The target is the conjugal transfer protein TraB from Actinomycetes, or possibly one domain of it: MSSDLVPRPAAAAPAPADGDNRYKAVQNKLRRLGTAMDDATLELESLRRSMQANATRTENVARDIENAGLDGTFVEVTNLVSVALGGAAVQVRRLYDAAQETADLTHETTSTHSQLYGALDDIRSGRREKTPRPGFFNR

The starting design is a minibinder of 90 residues: DDNDEIAIAALKQVIVKERALQKLTRALDDSDDDGDDLRALRRLAVEAQRLVRRMARFVDFVAQFLPPEIRREMRRLKRENAAAMDAEDS

Predicted complex (target, then binder):
């Protein structure tokens, strides 16, 4: 109902309409964040696996270069790259764990925010008359 | 906050990998050897560059959810690395 002409609140801002719009904006941001974090955890796991696989293959090539008697400089730099990629895979896993925890908290926050707003909306919309316990919110 | 530390550590790992791959790529570009082992290494280096760019993209994604002071520090580290890599190529 707040779609059209509840304009910028005339002089006497209808606080419920303003609060409703801010609630929806917060809900939309929370949902987008939760979805983005879920997507990030999928991409981070894929990245972790690929980096580890590349590190393993690079280590194997360094061994082949060493066994073939090629320039030891290549063995050294190749091993540095392999170790570096393995270390990056560890950090990607830590990012994955952090992103998953953040996604879980975001989904919980979204749910709590919706529940709290629903309770407040029931009070504002006149469900007050039906409240069997008088005055908890009136006190 | 552990997430701030994790993000900065991940960025530092991206930087370390970019510099290591720059050195490897230069060594490969300077070499005349086209044997099977070096060809395999060239392919692996290209793949590793793509993986590090993906990691950098995820670090950038995570950064948008971090406090402004942390984002400023991350941008500073990136600028330092870009300057250092340009100096190496000069």
């Amino acid at each position: 109902m707040s779609s059209d002409l509840v304009p910028r609140p005339a002089a006497a801002a209808p606080a419920p309409a303003d609060g409703d719009n801010r609630y929806k904006a917060v809900q939309n941001k929370l949902r987008r964040l939760g979805t983005a974090m879920d997507d990030a955890t999928l991409e981070l796991e894929s990245l972790r696996r690929s980096m580890q696989a590349n590190a393993t293959r690079t280590e194997n090539v360094a061994r082949d270069i060493e066994n073939a008697g090629l320039d030891g400089t290549f063995v050294e730099v190749t091993n540095l790259v392999s170790v570096a990629l393995g270390g990056a895979a560890v950090q990607v896993r830590r990012l994955y764990d952090a992103a998953q925890e953040t996604a879980d908290l975001t989904h919980e926050t979204t749910s709590t925010h919706s529940q709290l707003y629903g309770a407040l909306d029931d009070i504002r919309s006149g469900r007050r008359e039906k409240t069997p316990r008088p005055g908890f919110f009136n006190r | 906050d552990d997430n701030d530390e994790i993000a900065i550590a991940a960025l530092k790992q991206v930087i370390v990998k970019e510099r290591a791959l720059q050195k490897l790529t230069r060594a490969l570009d300077d070499s005349d050897d086209d044997g099977d082992d070096l060809r395999a290494l060239r392919r692996l280096a290209v793949e590793a560059q793509r993986l590090v760019r993906r990691m950098a993209r995820f670090v950038d994604f995570v950064a948008q959810f971090l406090p402004p002071e942390i984002r400023r520090e991350m941008r500073r580290l990136k600028r330092e690395n870009a300057a250092a890599m340009d100096a190496e190529d000069s």

The site is almost entirely helical. Helix 1 of the binder lies along a largely hydrophobic strip of the target that includes F74, V77, V81, A84 and L95. Helix 2 runs from target I65 and V61, past M51 and L47, to M37 and L33, with polar target residues such as D64, R57 and N54 along the way.

All structures and outcomes here are a model's predictions, untested by experiment. Each trial makes one or two substitutions in the binder and is compared with the reference, the best design up to that point.

## Trial 1: A27L

What happens when A27L enlarges a side chain near the end of helix 1? The design is predicted to bind far better and becomes the reference. Alanine reaches only target F74, whereas leucine also meets T73 and V77, probably covering nonpolar surface that a methyl group leaves exposed. Among the shifts elsewhere, binder R54 gains a salt bridge with target E43.

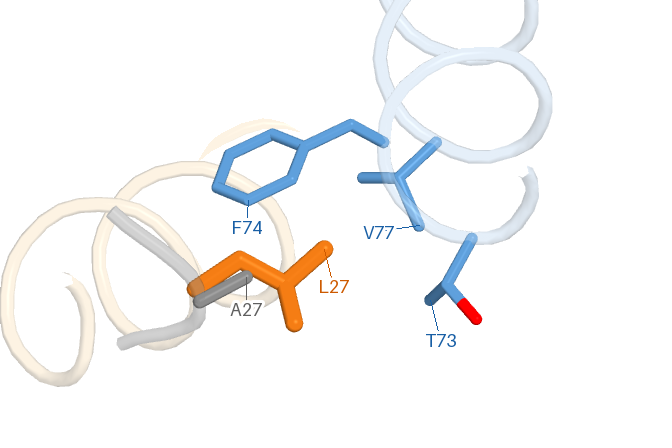
A27L is shown with the old side chain in gray, the new one in orange, and target T73, F74 and V77 in blue. These views use one predicted model apiece and draw its polar contacts as dashes; some don't hold up in repeat predictions, and the text doesn't count them.

## Trial 2: L24I and L27M

How does helix 1 respond to L24I and L27M together? The modelled interface deteriorates, so both leucines stay. Isoleucine at 24 keeps target V77 and V81 and adds L80, but methionine at 27 loses target T73 and F74. Binder K17 also loses its hydrogen bond to the backbone of target A84. Poorer coverage by position 27 is a plausible cause, though the two substitutions are not separated.

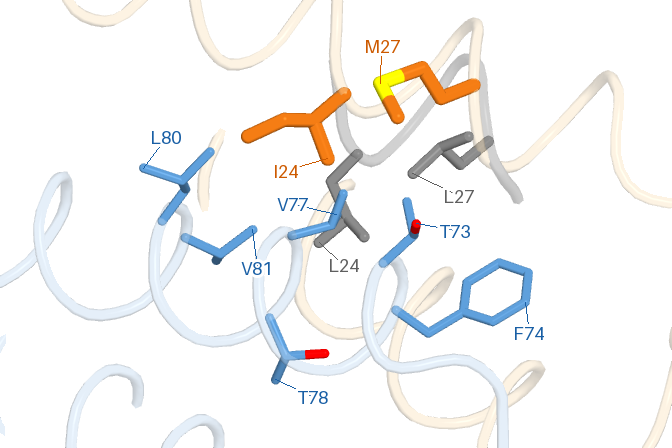
L24I and L27M appear with target T73, F74, V77, T78, L80 and V81.

## Trial 3: A40R and V62F

What follows when A40R adds a charge to helix 2 and V62F adds an aromatic ring? By the model, this design is more likely to bind, and both substitutions are carried forward. Alanine at 40 only grazes target V61, while arginine rests against it and forms a salt bridge with target D64. Valine at 62 has no lasting contact, while phenylalanine reaches target M37, L95 and A98. Either charge pairing or hydrophobic burial could explain the gain.

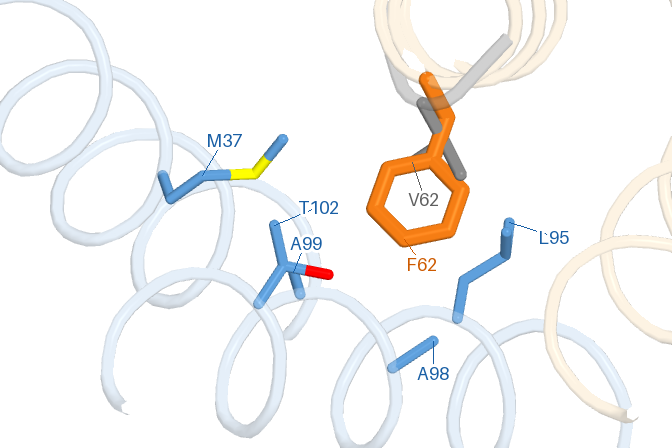
V62F is drawn among target M37, L95, A98, A99 and T102.

## Trial 4: F58Q

What does F58Q do by exchanging a ring in helix 2 for an amide? It is expected to enhance affinity and joins the reference. Glutamine keeps the contacts with target E43 and L44 but gives up L47. Nearby, binder R54 gains a hydrogen bond to target S46, and binder F62 picks up target A40 and L44 while leaving A98. A slimmer, polar side chain may suit the charged E43 and give its neighbors room to settle.

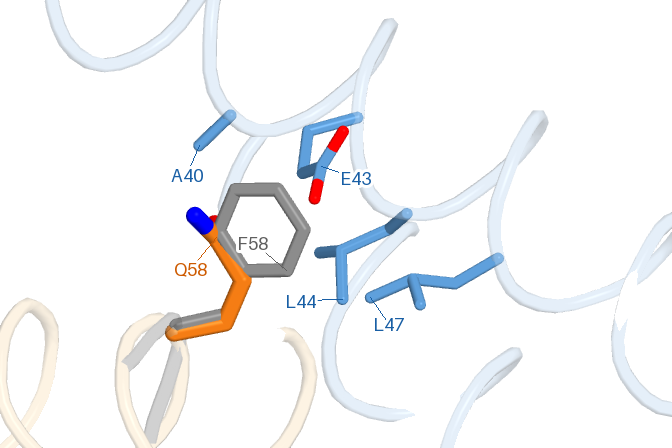
F58Q is shown beside target A40, E43, L44 and L47.

## Trial 5: L44W

How does the design fare with L44W in helix 2? It is predicted to bind far worse, and leucine is retained. Leucine lies against target R57, and its backbone forms a hydrogen bond with target N54. Tryptophan trades these for a hydrogen bond to target T58 and contacts with V61, V81 and L85, while binder R40 loses its contact with target V61. The bulky ring may disturb how the helix sits, a cost that new contacts need not repay.

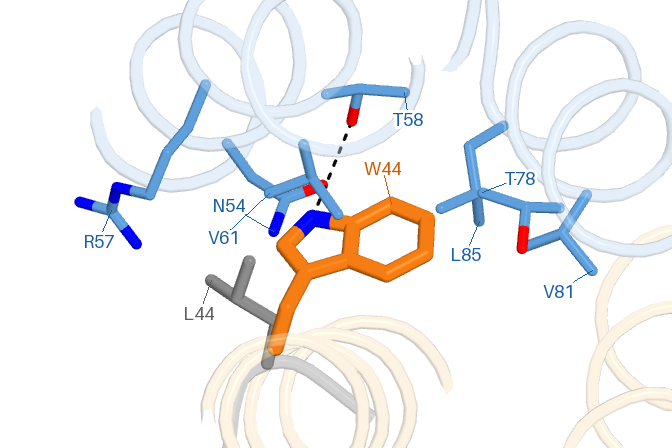
L44W appears with target N54, R57, T58, V61, T78, V81 and L85.

## Trial 6: D37P

What comes of D37P, early in helix 2? Predicted binding is about the same, and the reference stands. Proline removes a negative charge close to target D64 and adds contacts with target I65 and L70. Both changes look helpful, so the contacts alone do not explain the outcome. The repulsion may simply be weak here.

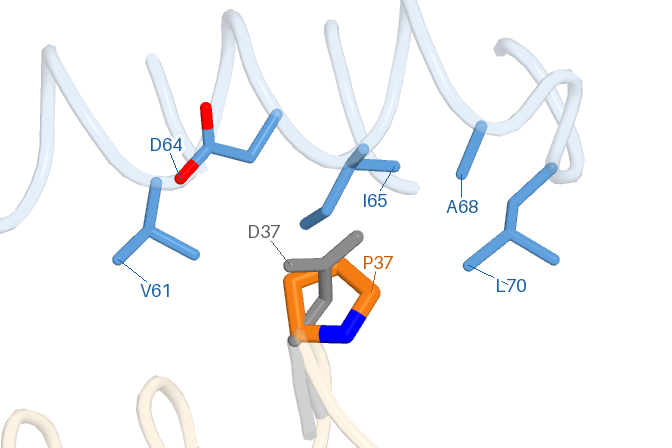
D37P is drawn with target V61, D64, I65, A68 and L70.

## Trial 7: K17L and L51Y

What is the effect of pairing K17L in helix 1 with L51Y in helix 2? The modelled interface improves, and the pair enters the reference. Leucine at 17 keeps target A84 and L85 but loses M51, A88 and the hydrogen bond to the A84 backbone. Binder Q13 takes over that bond and gains target G87 and A88. Tyrosine at 51 keeps target L47, S50 and M51 and adds N54.

Leucine plausibly suits its nonpolar surroundings, and tyrosine a patch that is partly polar, but neither can be credited alone.

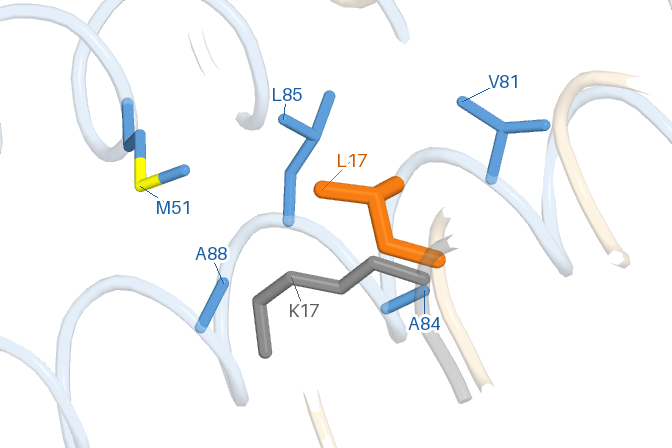
K17L is shown with target M51, V81, A84, L85 and A88.

## Trial 8: I6Q

What happens when I6Q puts a polar side chain near the start of helix 1? The design is about as likely to bind, by the model, so isoleucine stays. It rests on target R94 and L95, whereas glutamine only brushes these and target Q91 and A98. Close packing at this position seems to contribute little.

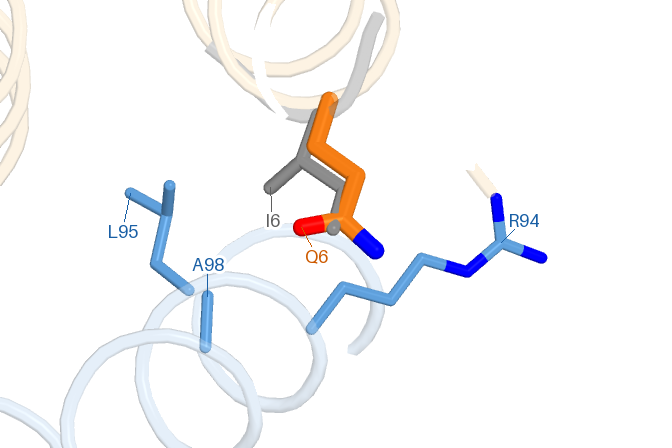
I6Q appears beside target R94, L95 and A98.

## Trial 9: E5W

How does E5W, one position earlier, affect the design? Expected affinity hardly moves, and the substitution is not kept. Neither glutamate nor tryptophan makes a lasting contact with the target, so the large ring presumably has nothing to bury itself against.

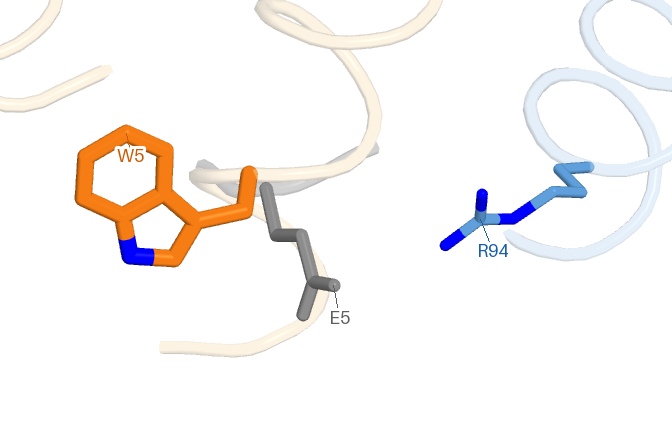
E5W is drawn with target R94.

## Trial 10: A20Y

What does A20Y do partway along helix 1? The modelled interface is about as good as before, and alanine remains. Tyrosine keeps target L80 and V81 and adds A84. Elsewhere, binder F62 regains target A98, and binder R54 loses its hydrogen bond to target S46. There appears to be room for a ring here, but little need for one.

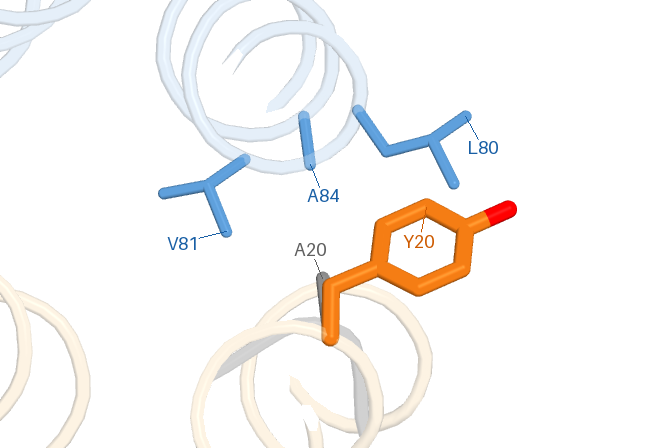
A20Y is shown against target L80, V81 and A84.

## Trial 11: A20Q and V46K

What if A20Q is combined with V46K in helix 2? Predicted binding stays level, and neither is adopted. Glutamine meets target L80 and V81 just as alanine does, and position 46 makes no sustained contact as valine or lysine. The bond between binder R54 and target S46 again disappears without evident cost.

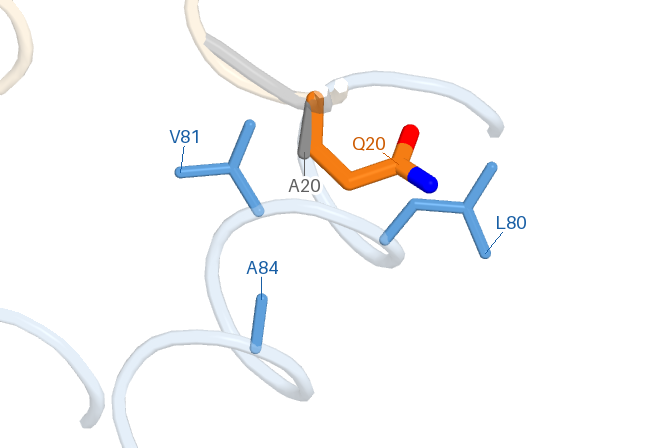
A20Q appears with target L80, V81 and A84.

## Trial 12: R40M

What happens when R40M removes a positive charge from helix 2? The model finds binding about equally likely, and arginine stays. Methionine holds the contact with target V61 but cannot form the salt bridge with D64. That bridge therefore seems dispensable, which points to V62F as the likelier source of the gain in trial 3.

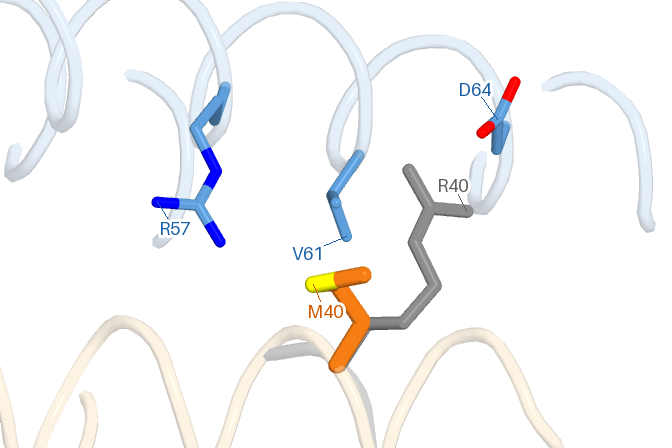
R40M is drawn near target R57, V61 and D64.

## Trial 13: R40D

And if R40D reverses the charge? Affinity is expected to be much the same, leaving the reference unchanged. Aspartate loses the salt bridge with target D64 and only skims V61, and binder R54 lets go of target S46. Together with D37P and R40M, this suggests that charge near target D64 matters little.

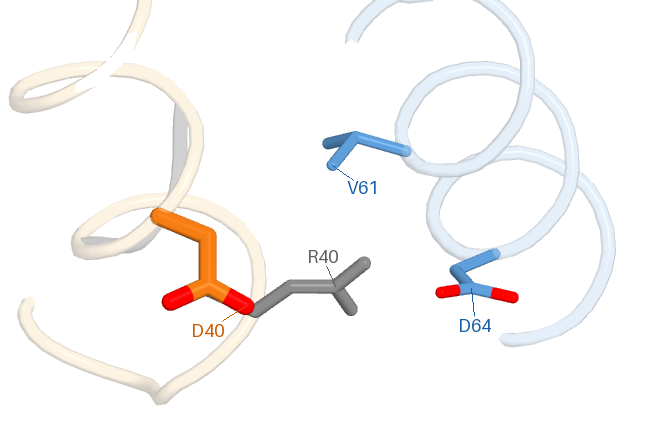
R40D is shown with target V61 and D64.

## Trial 14: Q13M and L24I

How do Q13M and L24I act together in helix 1? The design is predicted to bind about as well as the reference, which is retained. Methionine replaces the hydrogen bond to target A84 with a packing contact and keeps G87, A88 and Q91. Isoleucine adds target F74 to V77 and V81. Its tolerance here makes L27M the likelier cause of the decline in trial 2, although effects within this pair could cancel.

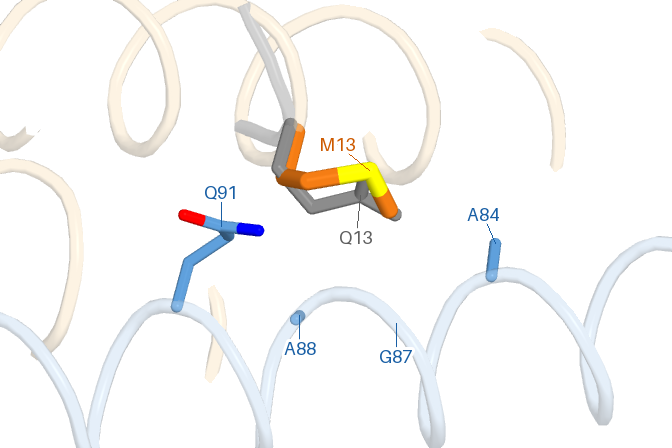
Q13M appears alongside target A84, G87, A88 and Q91.

## Trial 15: D33Y

What does D33Y do in the loop between the binder's helices? The modelled interface neither improves nor deteriorates appreciably, so aspartate stays. Tyrosine settles against target L70, which aspartate scarcely reaches, while binder R54 loses its bond to target S46. A contact between loops may be too exposed or mobile to add much.

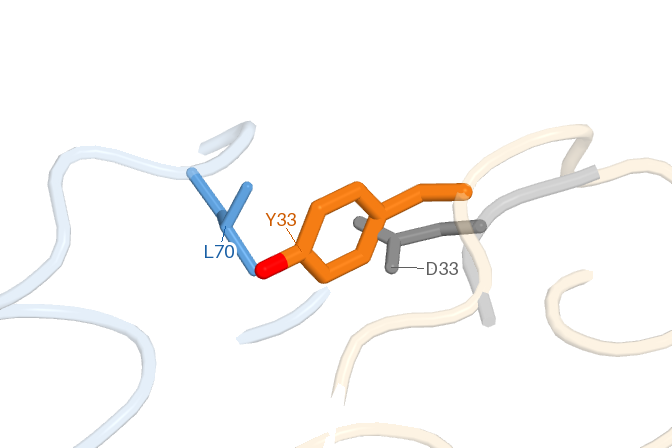
D33Y is drawn beside target L70.

## Trial 16: E5D

What results when E5D shortens an acidic side chain in helix 1? Predicted affinity is essentially unchanged, and glutamate is kept. Neither residue engages the target steadily, which agrees with the result for tryptophan at this position.

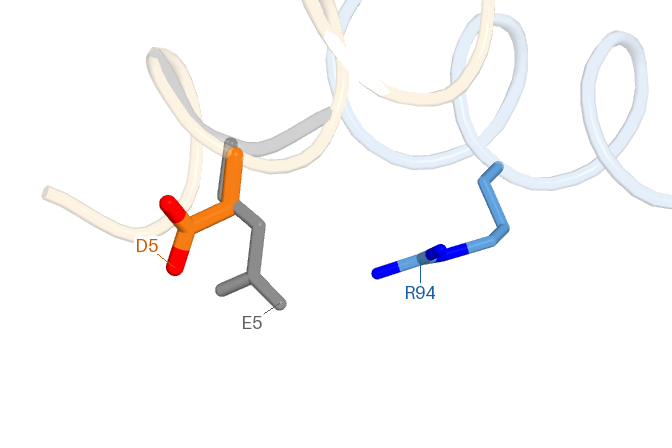
E5D is shown with target R94.

## Trial 17: A20F

How does A20F, a ring without tyrosine's hydroxyl, fare in helix 1? By the model, it is about as likely to bind as the reference and is not carried forward. Phenylalanine keeps target L80 and exchanges V81 for A84. The similar results for alanine, glutamine and both rings suggest a permissive position at the rim of the interface.

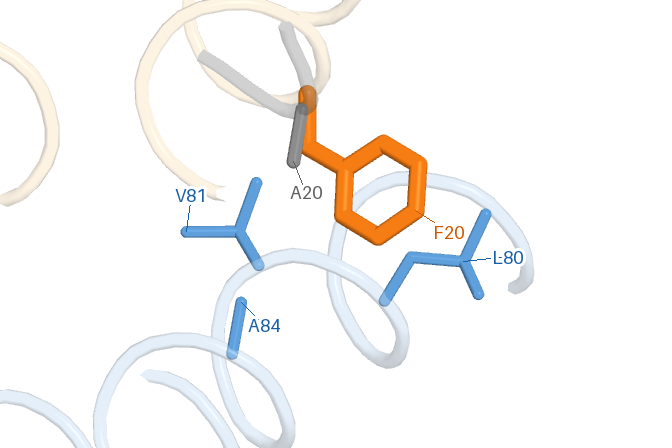
A20F appears with target L80, V81 and A84.

## The resulting design

The best design of the series is the reference from trial 7. It carries K17L, A27L, A40R, L51Y, F58Q and V62F, and is predicted to bind far better than the starting design.

Its sequence is: DDNDEIAIAALKQVIVLERALQKLTRLLDDSDDDGDDLRRLRRLAVEAQRYVRRMARQVDFFAQFLPPEIRREMRRLKRENAAAMDAEDS

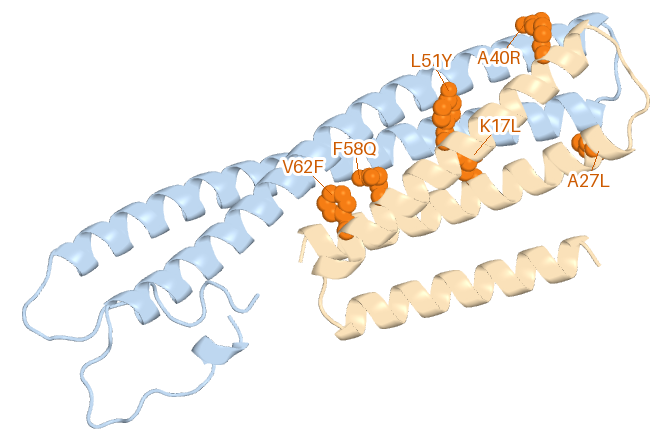
The whole final complex is shown with the target in pale blue, the binder in pale orange, and the side chains that differ from the start as orange spheres.

## What this target wants from a binder

Along helix 1, the predictions favor aliphatic side chains that cover the target's strip from T73 to L85. The clearest case is leucine at binder position 27, against target T73, F74 and V77. Binder L17, L21 and L24 continue that surface, though L17 is supported only jointly with Y51.

Along helix 2, they favor leucine over tryptophan at 44, and glutamine over phenylalanine at 58, beside target E43. Aromatic residues appear well suited to position 51, over target L47, S50, M51 and N54, and to position 62, between target M37 and L95, although each is tested only in a pair. Binder L28, L38, L41, M55, F61 and F65 supply further hydrophobic contacts whose importance is untested.

The predictions argue most strongly against tryptophan's bulk at binder position 44, and also against combining L24I with L27M. They offer little reward for tuning charge near target D64, or for the substitutions tried at binder positions 5, 6, 20 and 33. Overall they favor side chains sized to fit the target's hydrophobic helical surface, with polar groups where that surface turns polar.